Designing a minibinder for 7-carboxy-7-deazaguanine synthase

The target is 7-carboxy-7-deazaguanine synthase from Methanosarcinaceae.

Target sequence: MIANVGGVVPLSTVDWHGRSSVVVFLNGCPFRCGYCHNYDLLTKSNPTDLELVKKRIKESKPYVSAVVFLGGEPLMQENAVEEIAAFAKENNLLVGIHTNGFYPEAAALLIEKKLADKFFIDIKAPLENEIYNKTAGIQNEKISERIQETIRIVDESSAELEIKTTVFPELVGTKEQIAEISKWINENIHQKEKLTCVLQQGKGGNSNDPVFQEMTFLSPEEMDILVEIVLENLKNTAVFTQTDEEGRVLKKK

Starting binder sequence: MKKEIEELLKLMNPKERKIAKKLVKRVEKWLKYYPYGYDAMEKLKKFLESMVFKDNVPDLDGLRF

This is the structural model for those sequences.
């Protein structure tokens, strides 16, 4: 079976915090975010026999407890994720899915088959179509609806959920926007004991958009101001920041 | 476990030891925040053993930490 594979990382300590994992990068994404750190994966083609991916997972098995899917958008290749995740479960490994949330049907299928233990879902902007489309770099009249549906499906399941919002002061980073996002999370995600919220310092990094390459990013102190708003609006939830200076830091009150 | 890890570090070359020390610090931080931290430390010990005994060692430049 052949899929478009961006690479396999034999050990990661940053893609599922608290667990060492093998990371499977899958190419392709429906979004064109200006700040995308994996821009070269969006259009890259690398046909790969999944038996090779399975072999590399098995080689790392002694050092890891999880397989994590990343890339562009892994759920564009749901059949590949399903096959690799089934192999991971047969080998007593947990499965983590990083997704932009655009594919609620794929998420539901993986949950129904008991092939996903944790979802890592971006909320890139307030969940309204106009601002979300601008942030995601596309035009889709159901973008917010699809992402909300994915989050609902995961919340109703036994899977753990991590929500990440990346802060860029010129795009998504005002106090009002962070308040809107955190209030939505508090009101719409009910299994708080399985929820983690992360406020990610934005970076201009691997962007081809000159605006994002020239963007400044918030200091840890400026991020802490926004975190206080999250903590005011989001209860009973583990809240972290992620910055280059400090790494991942627990901020709950 | 900490003593065993310290002995493994002594048996490594400088490049391996630098990577191993970063990994140890990362996993020790996890013990503060995550209930499954002891399992992560067991996995780390096995990885460090593989580096010392040169058995099933992945490309160290391809790691993420």

All structures and outcomes described here are predicted by computation, not measured in a laboratory.

1. What does R64T, in the binder's C-terminal loop, do to the starting design? It ranks far lower, and the start remains the incumbent, the best design so far. Binder R64 packs against target V9, S12 and F25, forms a salt bridge with D15, and pairs its backbone with L11 and T13. With threonine, the complex cannot be modelled reliably. A short, neutral side chain probably lacks both the reach and the charge this site calls for.

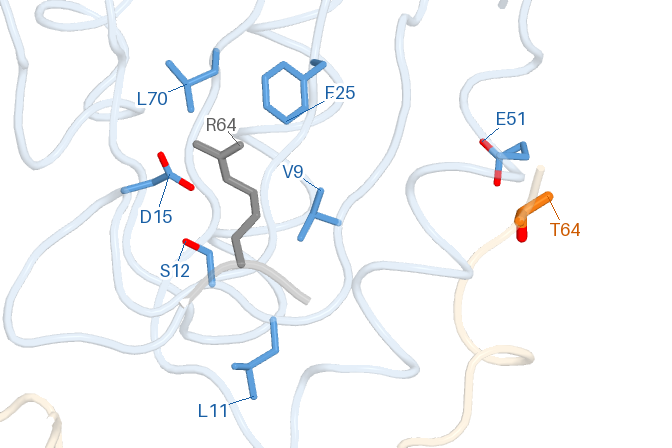
R64T, laid onto the earlier design's pose near target V9, S12, D15 and F25, with the old side chain gray, the new one orange and target residues blue. Dashes in these pictures mark polar contacts in a single prediction; the text goes by what most predictions agree on, which may be fewer bonds.

2. How does G62K, in the same loop, compare? It scores above the start and becomes the incumbent. Glycine only grazes target V9 and P10, whereas lysine packs on P10. Binder R64 also gains a backbone hydrogen bond to target T13, and binder F65 settles against that residue. The added packing and a less flexible backbone may outweigh placing a positive charge near target R56.

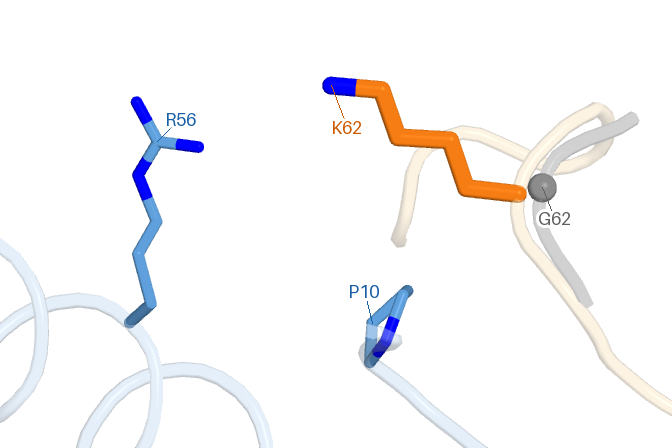
G62K with target P10 and R56.

3. What follows from L63Y, the next position along? The design ranks far worse, and the swap is dropped. Both side chains pack on target P10 and L11, but elsewhere binder R26 loses its hydrogen bond to the target T13 backbone, and binder N56 loses backbone-mediated bonds to target E59 and Y63. The bulkier ring may displace its surroundings, though these losses need not explain the whole fall.

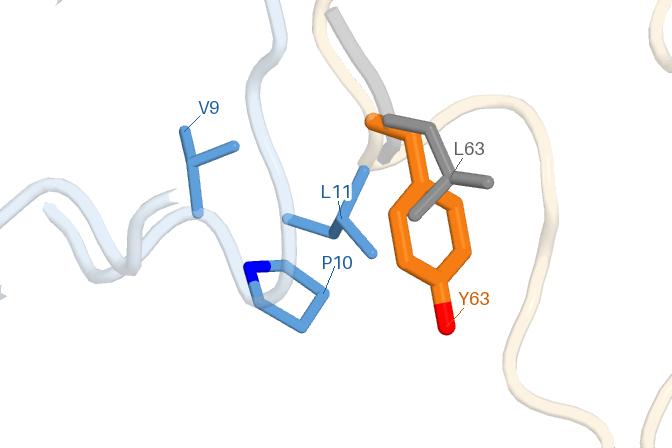
L63Y with target V9, P10 and L11.

4. Where does W30Q, in helix 2, leave the design? It scores below the incumbent. Tryptophan lies against T13, G18 and R19 in a target loop. Glutamine packs on T13 and H17 and hydrogen-bonds to the T13 backbone, while binder R26 loses its hold on T13. Binder Y38 picks up contact with target G18 and R19, but in this setting the gains apparently do not make up for the losses.

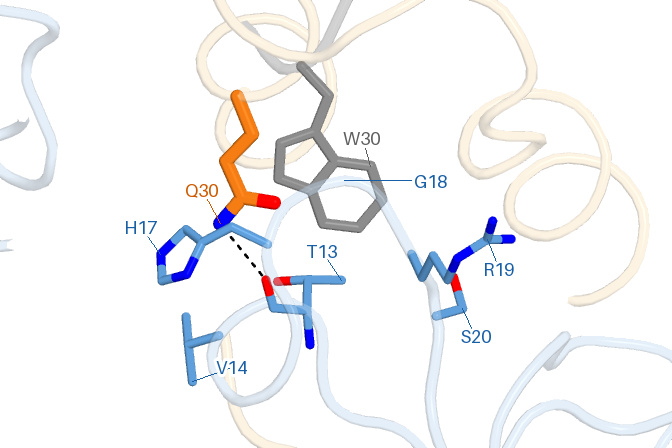
W30Q with target T13, H17, G18 and R19.

5. What is the effect of F65M, at the binder's last residue? The ranking is about the same, so F65 stays. Phenylalanine packs on target T13, while methionine just brushes T13 and V14, and the backbone bond from binder R64 to T13 that came with trial 2 disappears. Neither that bond nor the terminal ring seems essential.

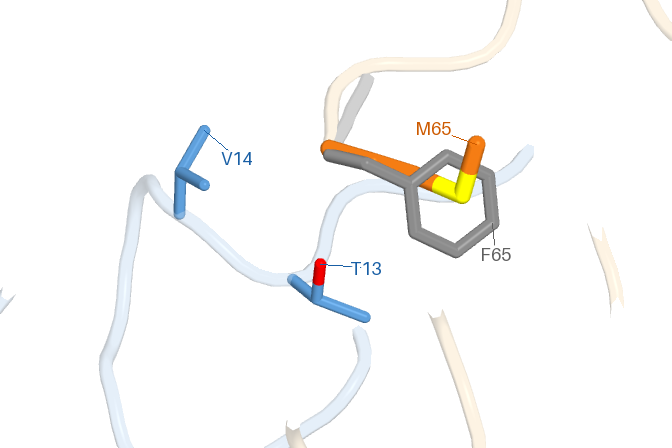
F65M with target T13 and V14.

6. How does the loop swap K62F fare? It ranks lower, and lysine is kept. Phenylalanine removes the like-charge pairing with target R56, but makes only glancing contact with target V9 and P10. Binder R26 also stops packing on target T13. Resting against P10 appears to matter more here than avoiding the nearby charge or being hydrophobic.

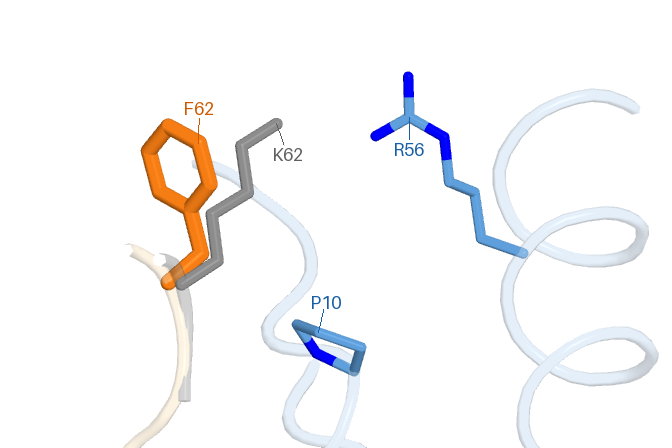
K62F with target P10 and R56.

7. What happens with Y33W + Y34M + S50D + N56T, spread over helices 2 and 3 and the loops that follow them? The combination ranks worse and is set aside. Binder Y33 packs on target F240 and L250, and binder Y34 on H17, G18 and F240. The replacements leave those strand residues, with W33 touching H17 and M34 keeping H17 and G18. Binder D50 gains a hydrogen bond to target Y63, but T56 lacks the asparagine's bonds to target E59 and Y63. Losing the hydrophobic patch is a plausible cost, though no single swap can be blamed.

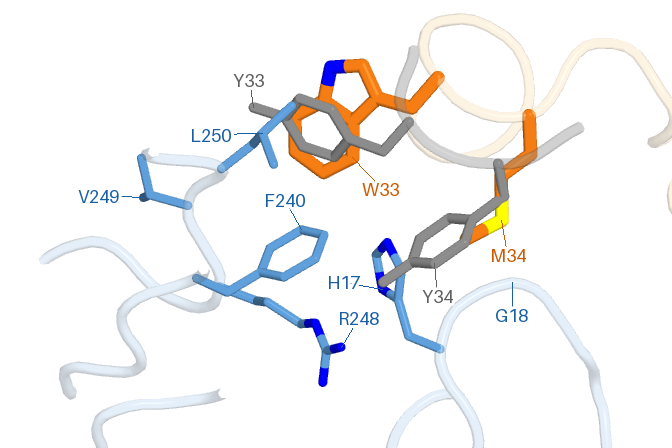
Y33W + Y34M with target H17, G18, F240 and L250.

8. What does G37A, in helix 3, bring? It ranks higher and becomes the incumbent, with K62 carried along. Glycine has no stable contact with the target, and alanine only skims target G18. Elsewhere, binder W30 gains packing on target H17 and binder N56 a hydrogen bond to target Y63, while a few other contacts fade. Alanine favors helices more than glycine does, so the benefit may come from steadying helix 3.

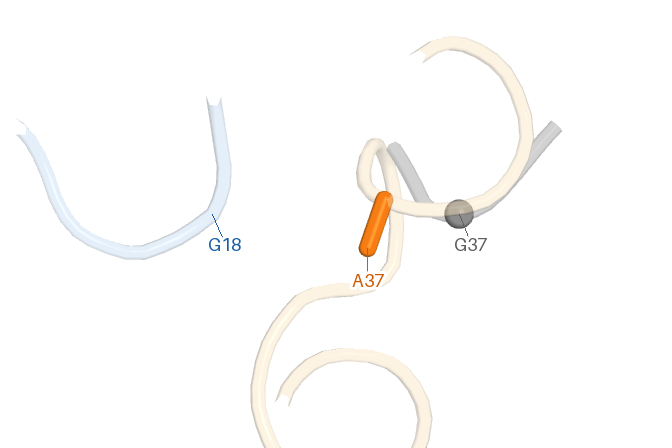
G37A with target G18.

9. With A37 in place, how does W30Q compare? It scores below the incumbent, so tryptophan stays. Binder W30 now spans target T13, H17, G18 and R19. Glutamine packs on H17 and G18 and bonds to the backbones of T13 and G18, but binder R26 loses its hydrogen bonds to T13, and binder K29 its bond to the target R248 backbone. Made alone, this exchange of broad packing for polar contacts again seems not to pay.

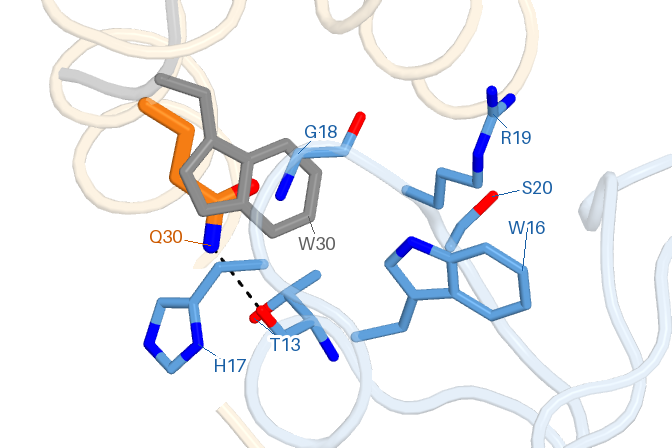
W30Q with target T13, H17, G18 and R19.

10. What comes of L23I + R26K + K29E in helix 2, together with F47M in helix 3? This variant ranks lower and is not kept. Binder I23, like the leucine, scarcely meets the target. K26 still packs on target T13 but lacks arginine's hydrogen bonds. E29 gives up lysine's bonds to the backbones of target E246 and R248, whose carbonyls cannot accept a hydrogen bond from a carboxylate. M47 keeps target Y63 but loses L11. The missing bonds could matter, but the swaps' effects cannot be separated.

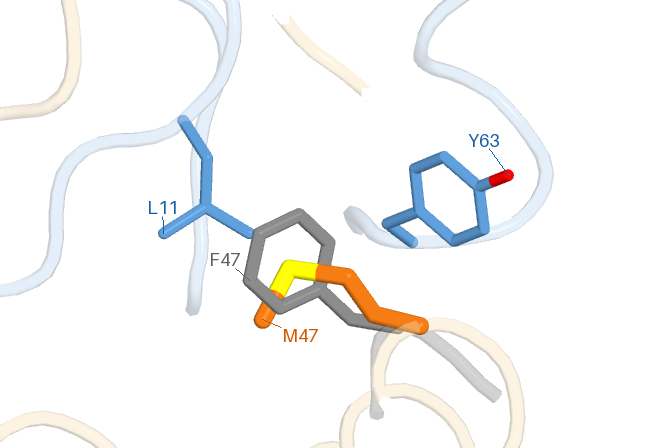
F47M with target L11 and Y63.

11. How does the charge reversal K43E, in helix 3, turn out? It scores far below the incumbent, which keeps K43. Lysine packs on target Y63 and V64; glutamate does too, and adds packing and a hydrogen bond to target S65. Binder S50 and N56 each lose some contact with target Y63, but the contacts do not explain so large a drop. One possibility is that the backbone carbonyls in this stretch of the target suit a positive side chain and disfavor an acidic one.

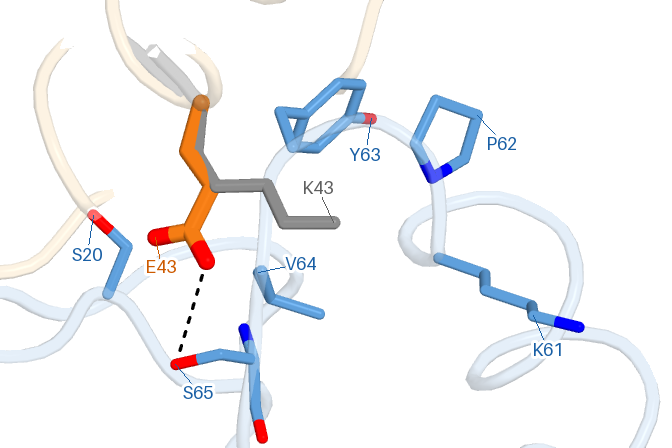
K43E with target K61, Y63, V64 and S65.

12. Where does R26N + Y36E + K62Q + L63Y land, with swaps in both helices 2 and 3 and the terminal loop? It ranks worse, leaving the incumbent unchanged. Binder N26 retains only a hydrogen bond to target T13. E36 packs on target G18 and R19 as tyrosine does, but without the bond to the H17 backbone. Q62 keeps target P10, and the new binder Y63 covers P10 and L11. Binder N56 loses the same bonds as in trial 3, making L63Y a suspect, though it is not isolated here.

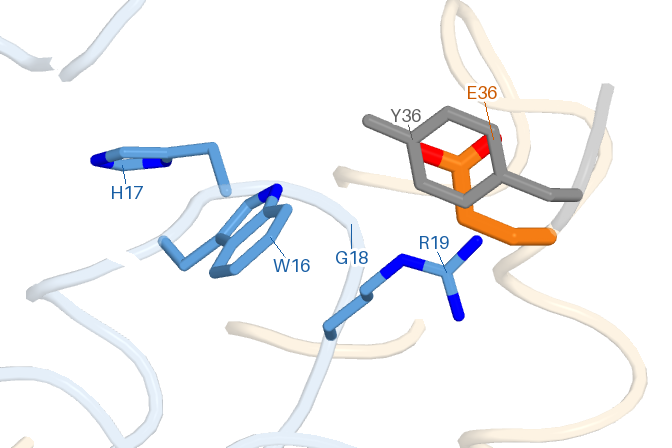
Y36E with target H17, G18 and R19.

13. What does P58V do in the binder's terminal loop? It ranks about level with the incumbent, and proline stays. Either side chain packs on target P10 and Y63, suggesting that a small nonpolar residue is enough. Binder N56 loses its backbone-mediated bonds to target E59 and Y63, while it gains packing on Y63 and binder V57 gains it on E59. Those bonds thus seem replaceable, and are unlikely to be the whole story in trial 3.

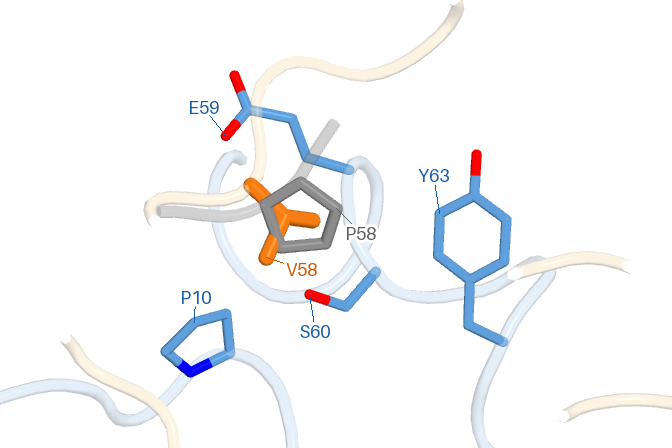
P58V with target P10, E59 and Y63.

14. How does Y33E, in helix 2, compare? The incumbent scores above it and stands. Tyrosine rests on target F240 and L250, whereas glutamate finds no lasting partner, and binder K29 loses its bond to the target E246 backbone. A charged side chain is a poor match for this hydrophobic patch. Since tryptophan also misses the patch in trial 7, fit probably matters as well as aromatic character.

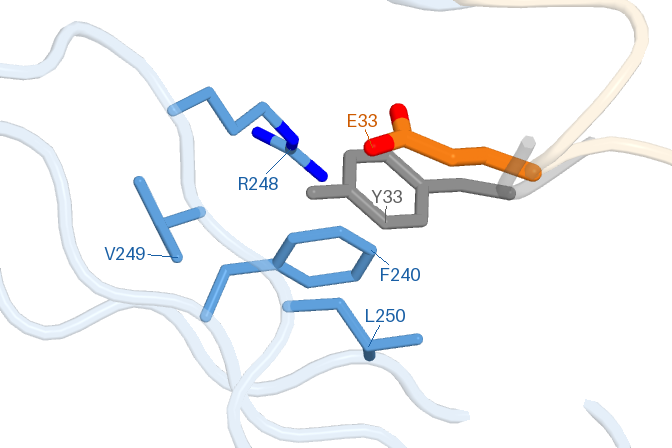
Y33E with target F240 and L250.

15. What results from L23D, earlier in helix 2? It ranks lower and is discarded. Leucine lightly touches target L11 and T13; aspartate packs on T13 and hydrogen-bonds to it, but the binder shifts on the target. Binder Y34 leaves target F240, and binder R26 and K29 lose bonds to the backbones of target T13 and R248. The new bond seems to come at the expense of the wider fit.

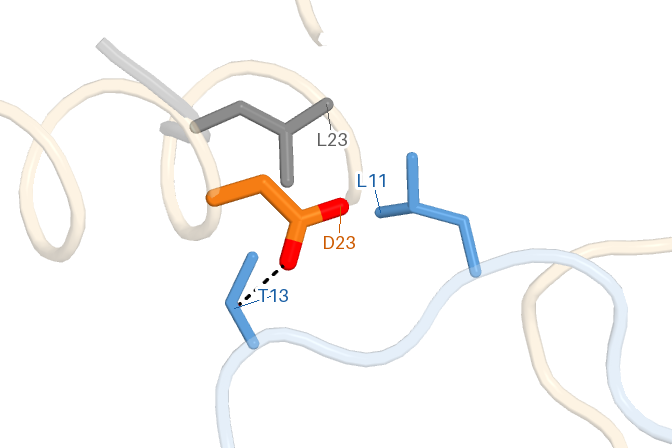
L23D with target L11 and T13.

16. What happens when W30Q in helix 2 joins Y36E + K43R + F47M in helix 3? The variant ranks better, and the whole set enters the incumbent. Binder R43 keeps lysine's packing on target Y63 and V64, extends it to S65, and hydrogen-bonds to the backbones of K61 and V64. Q30 trades most of tryptophan's packing for bonds to the target T13 and G18 backbones. E36 still lies on target G18 and R19, and M47 on target Y63. Binder A37 now pairs its backbone with target G18, and binder Y33 bonds to the target L250 backbone, although binder R26 again loses its bonds to T13. R43 is the only swap not already seen in a lower-ranking variant, and its guanidinium suits carbonyls, but the gain can be credited only to the combination.

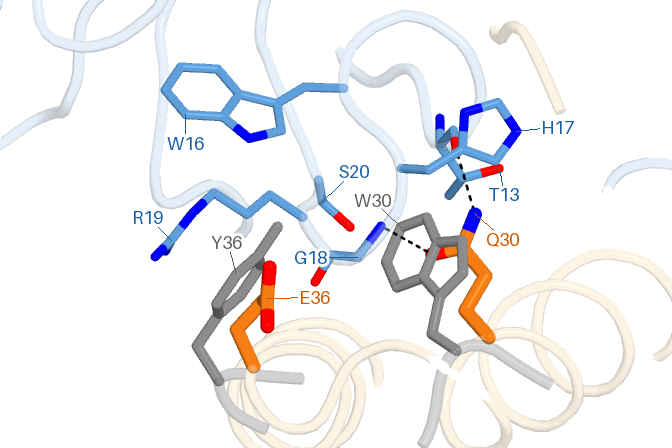
W30Q + Y36E with target T13, H17, G18 and R19.

17. How does Q30Y + A40Y + K62Y + R64L, across helices 2 and 3 and the terminal loop, fare? It ranks far lower, and the incumbent holds. Tyrosines replace binder Q30, bonded to the target loop, A40, which just skirts target G18, R19 and S20, and K62, packed on target P10. Leucine removes binder R64's salt bridge to target D15. No dependable binding arrangement is predicted, so new contacts cannot be read. The echo of trial 1 points to R64, but the added rings may also contribute.

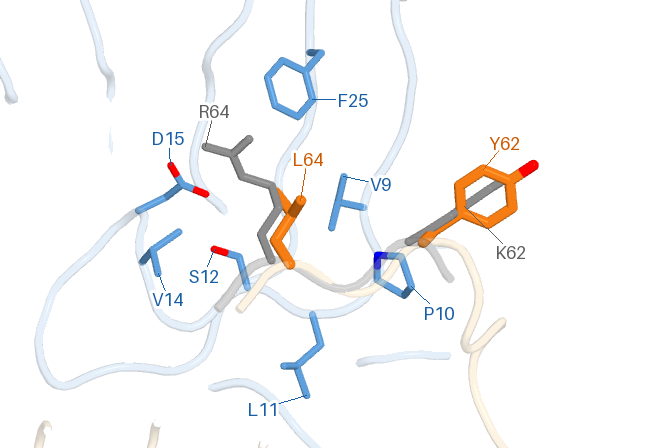
R64L + K62Y with target V9, P10, D15 and F25.

The best design overall comes from trial 16 and carries W30Q + Y36E + G37A + K43R + F47M + G62K. It ranks far higher than the start, and its interface is predicted with confidence.

Final binder sequence: MKKEIEELLKLMNPKERKIAKKLVKRVEKQLKYYPEAYDAMERLKKMLESMVFKDNVPDLDKLRF

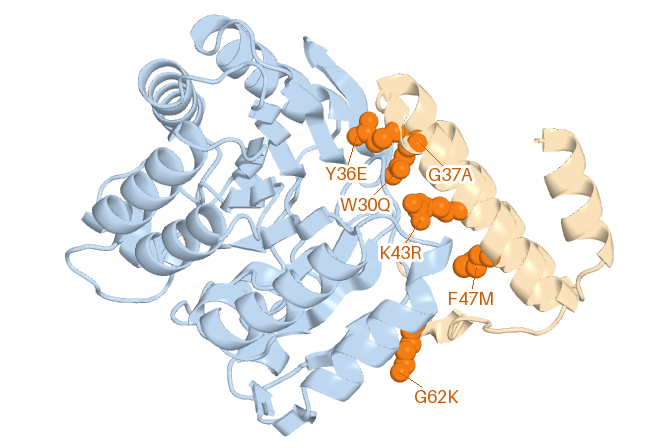
The whole final complex, with the target pale blue, the binder pale orange and side chains that differ from the start as orange spheres.

What does this target want from a binder? Most clearly, the predictions favor arginine at binder position 64, packed against target V9, S12 and F25 and paired with D15. Beside it, they favor leucine over tyrosine at binder 63, against target L11, and lysine over glycine or phenylalanine at binder 62, against target P10. Binder 58 and 65 tolerate the nonpolar alternatives tried.

Around target Y63 and V64, the predictions favor a long, positive side chain at binder 43, with binder K46, M47, S50 and N56 also meeting Y63. On the target's F240 and L250 patch they favor tyrosine at binder 33, with Y34 alongside. By target G18 they prefer alanine to glycine at binder 37. Glutamine at binder 30 can bond to this loop's backbone, but is favored only together with E36, R43 and M47.

The swaps to avoid are those that remove binder R64, put tyrosine at binder 63, or place an acid at binder 23, 33 or 43. An extra hydrogen bond does not by itself improve the ranking, so each swap needs judging by its predicted effect on the whole interface.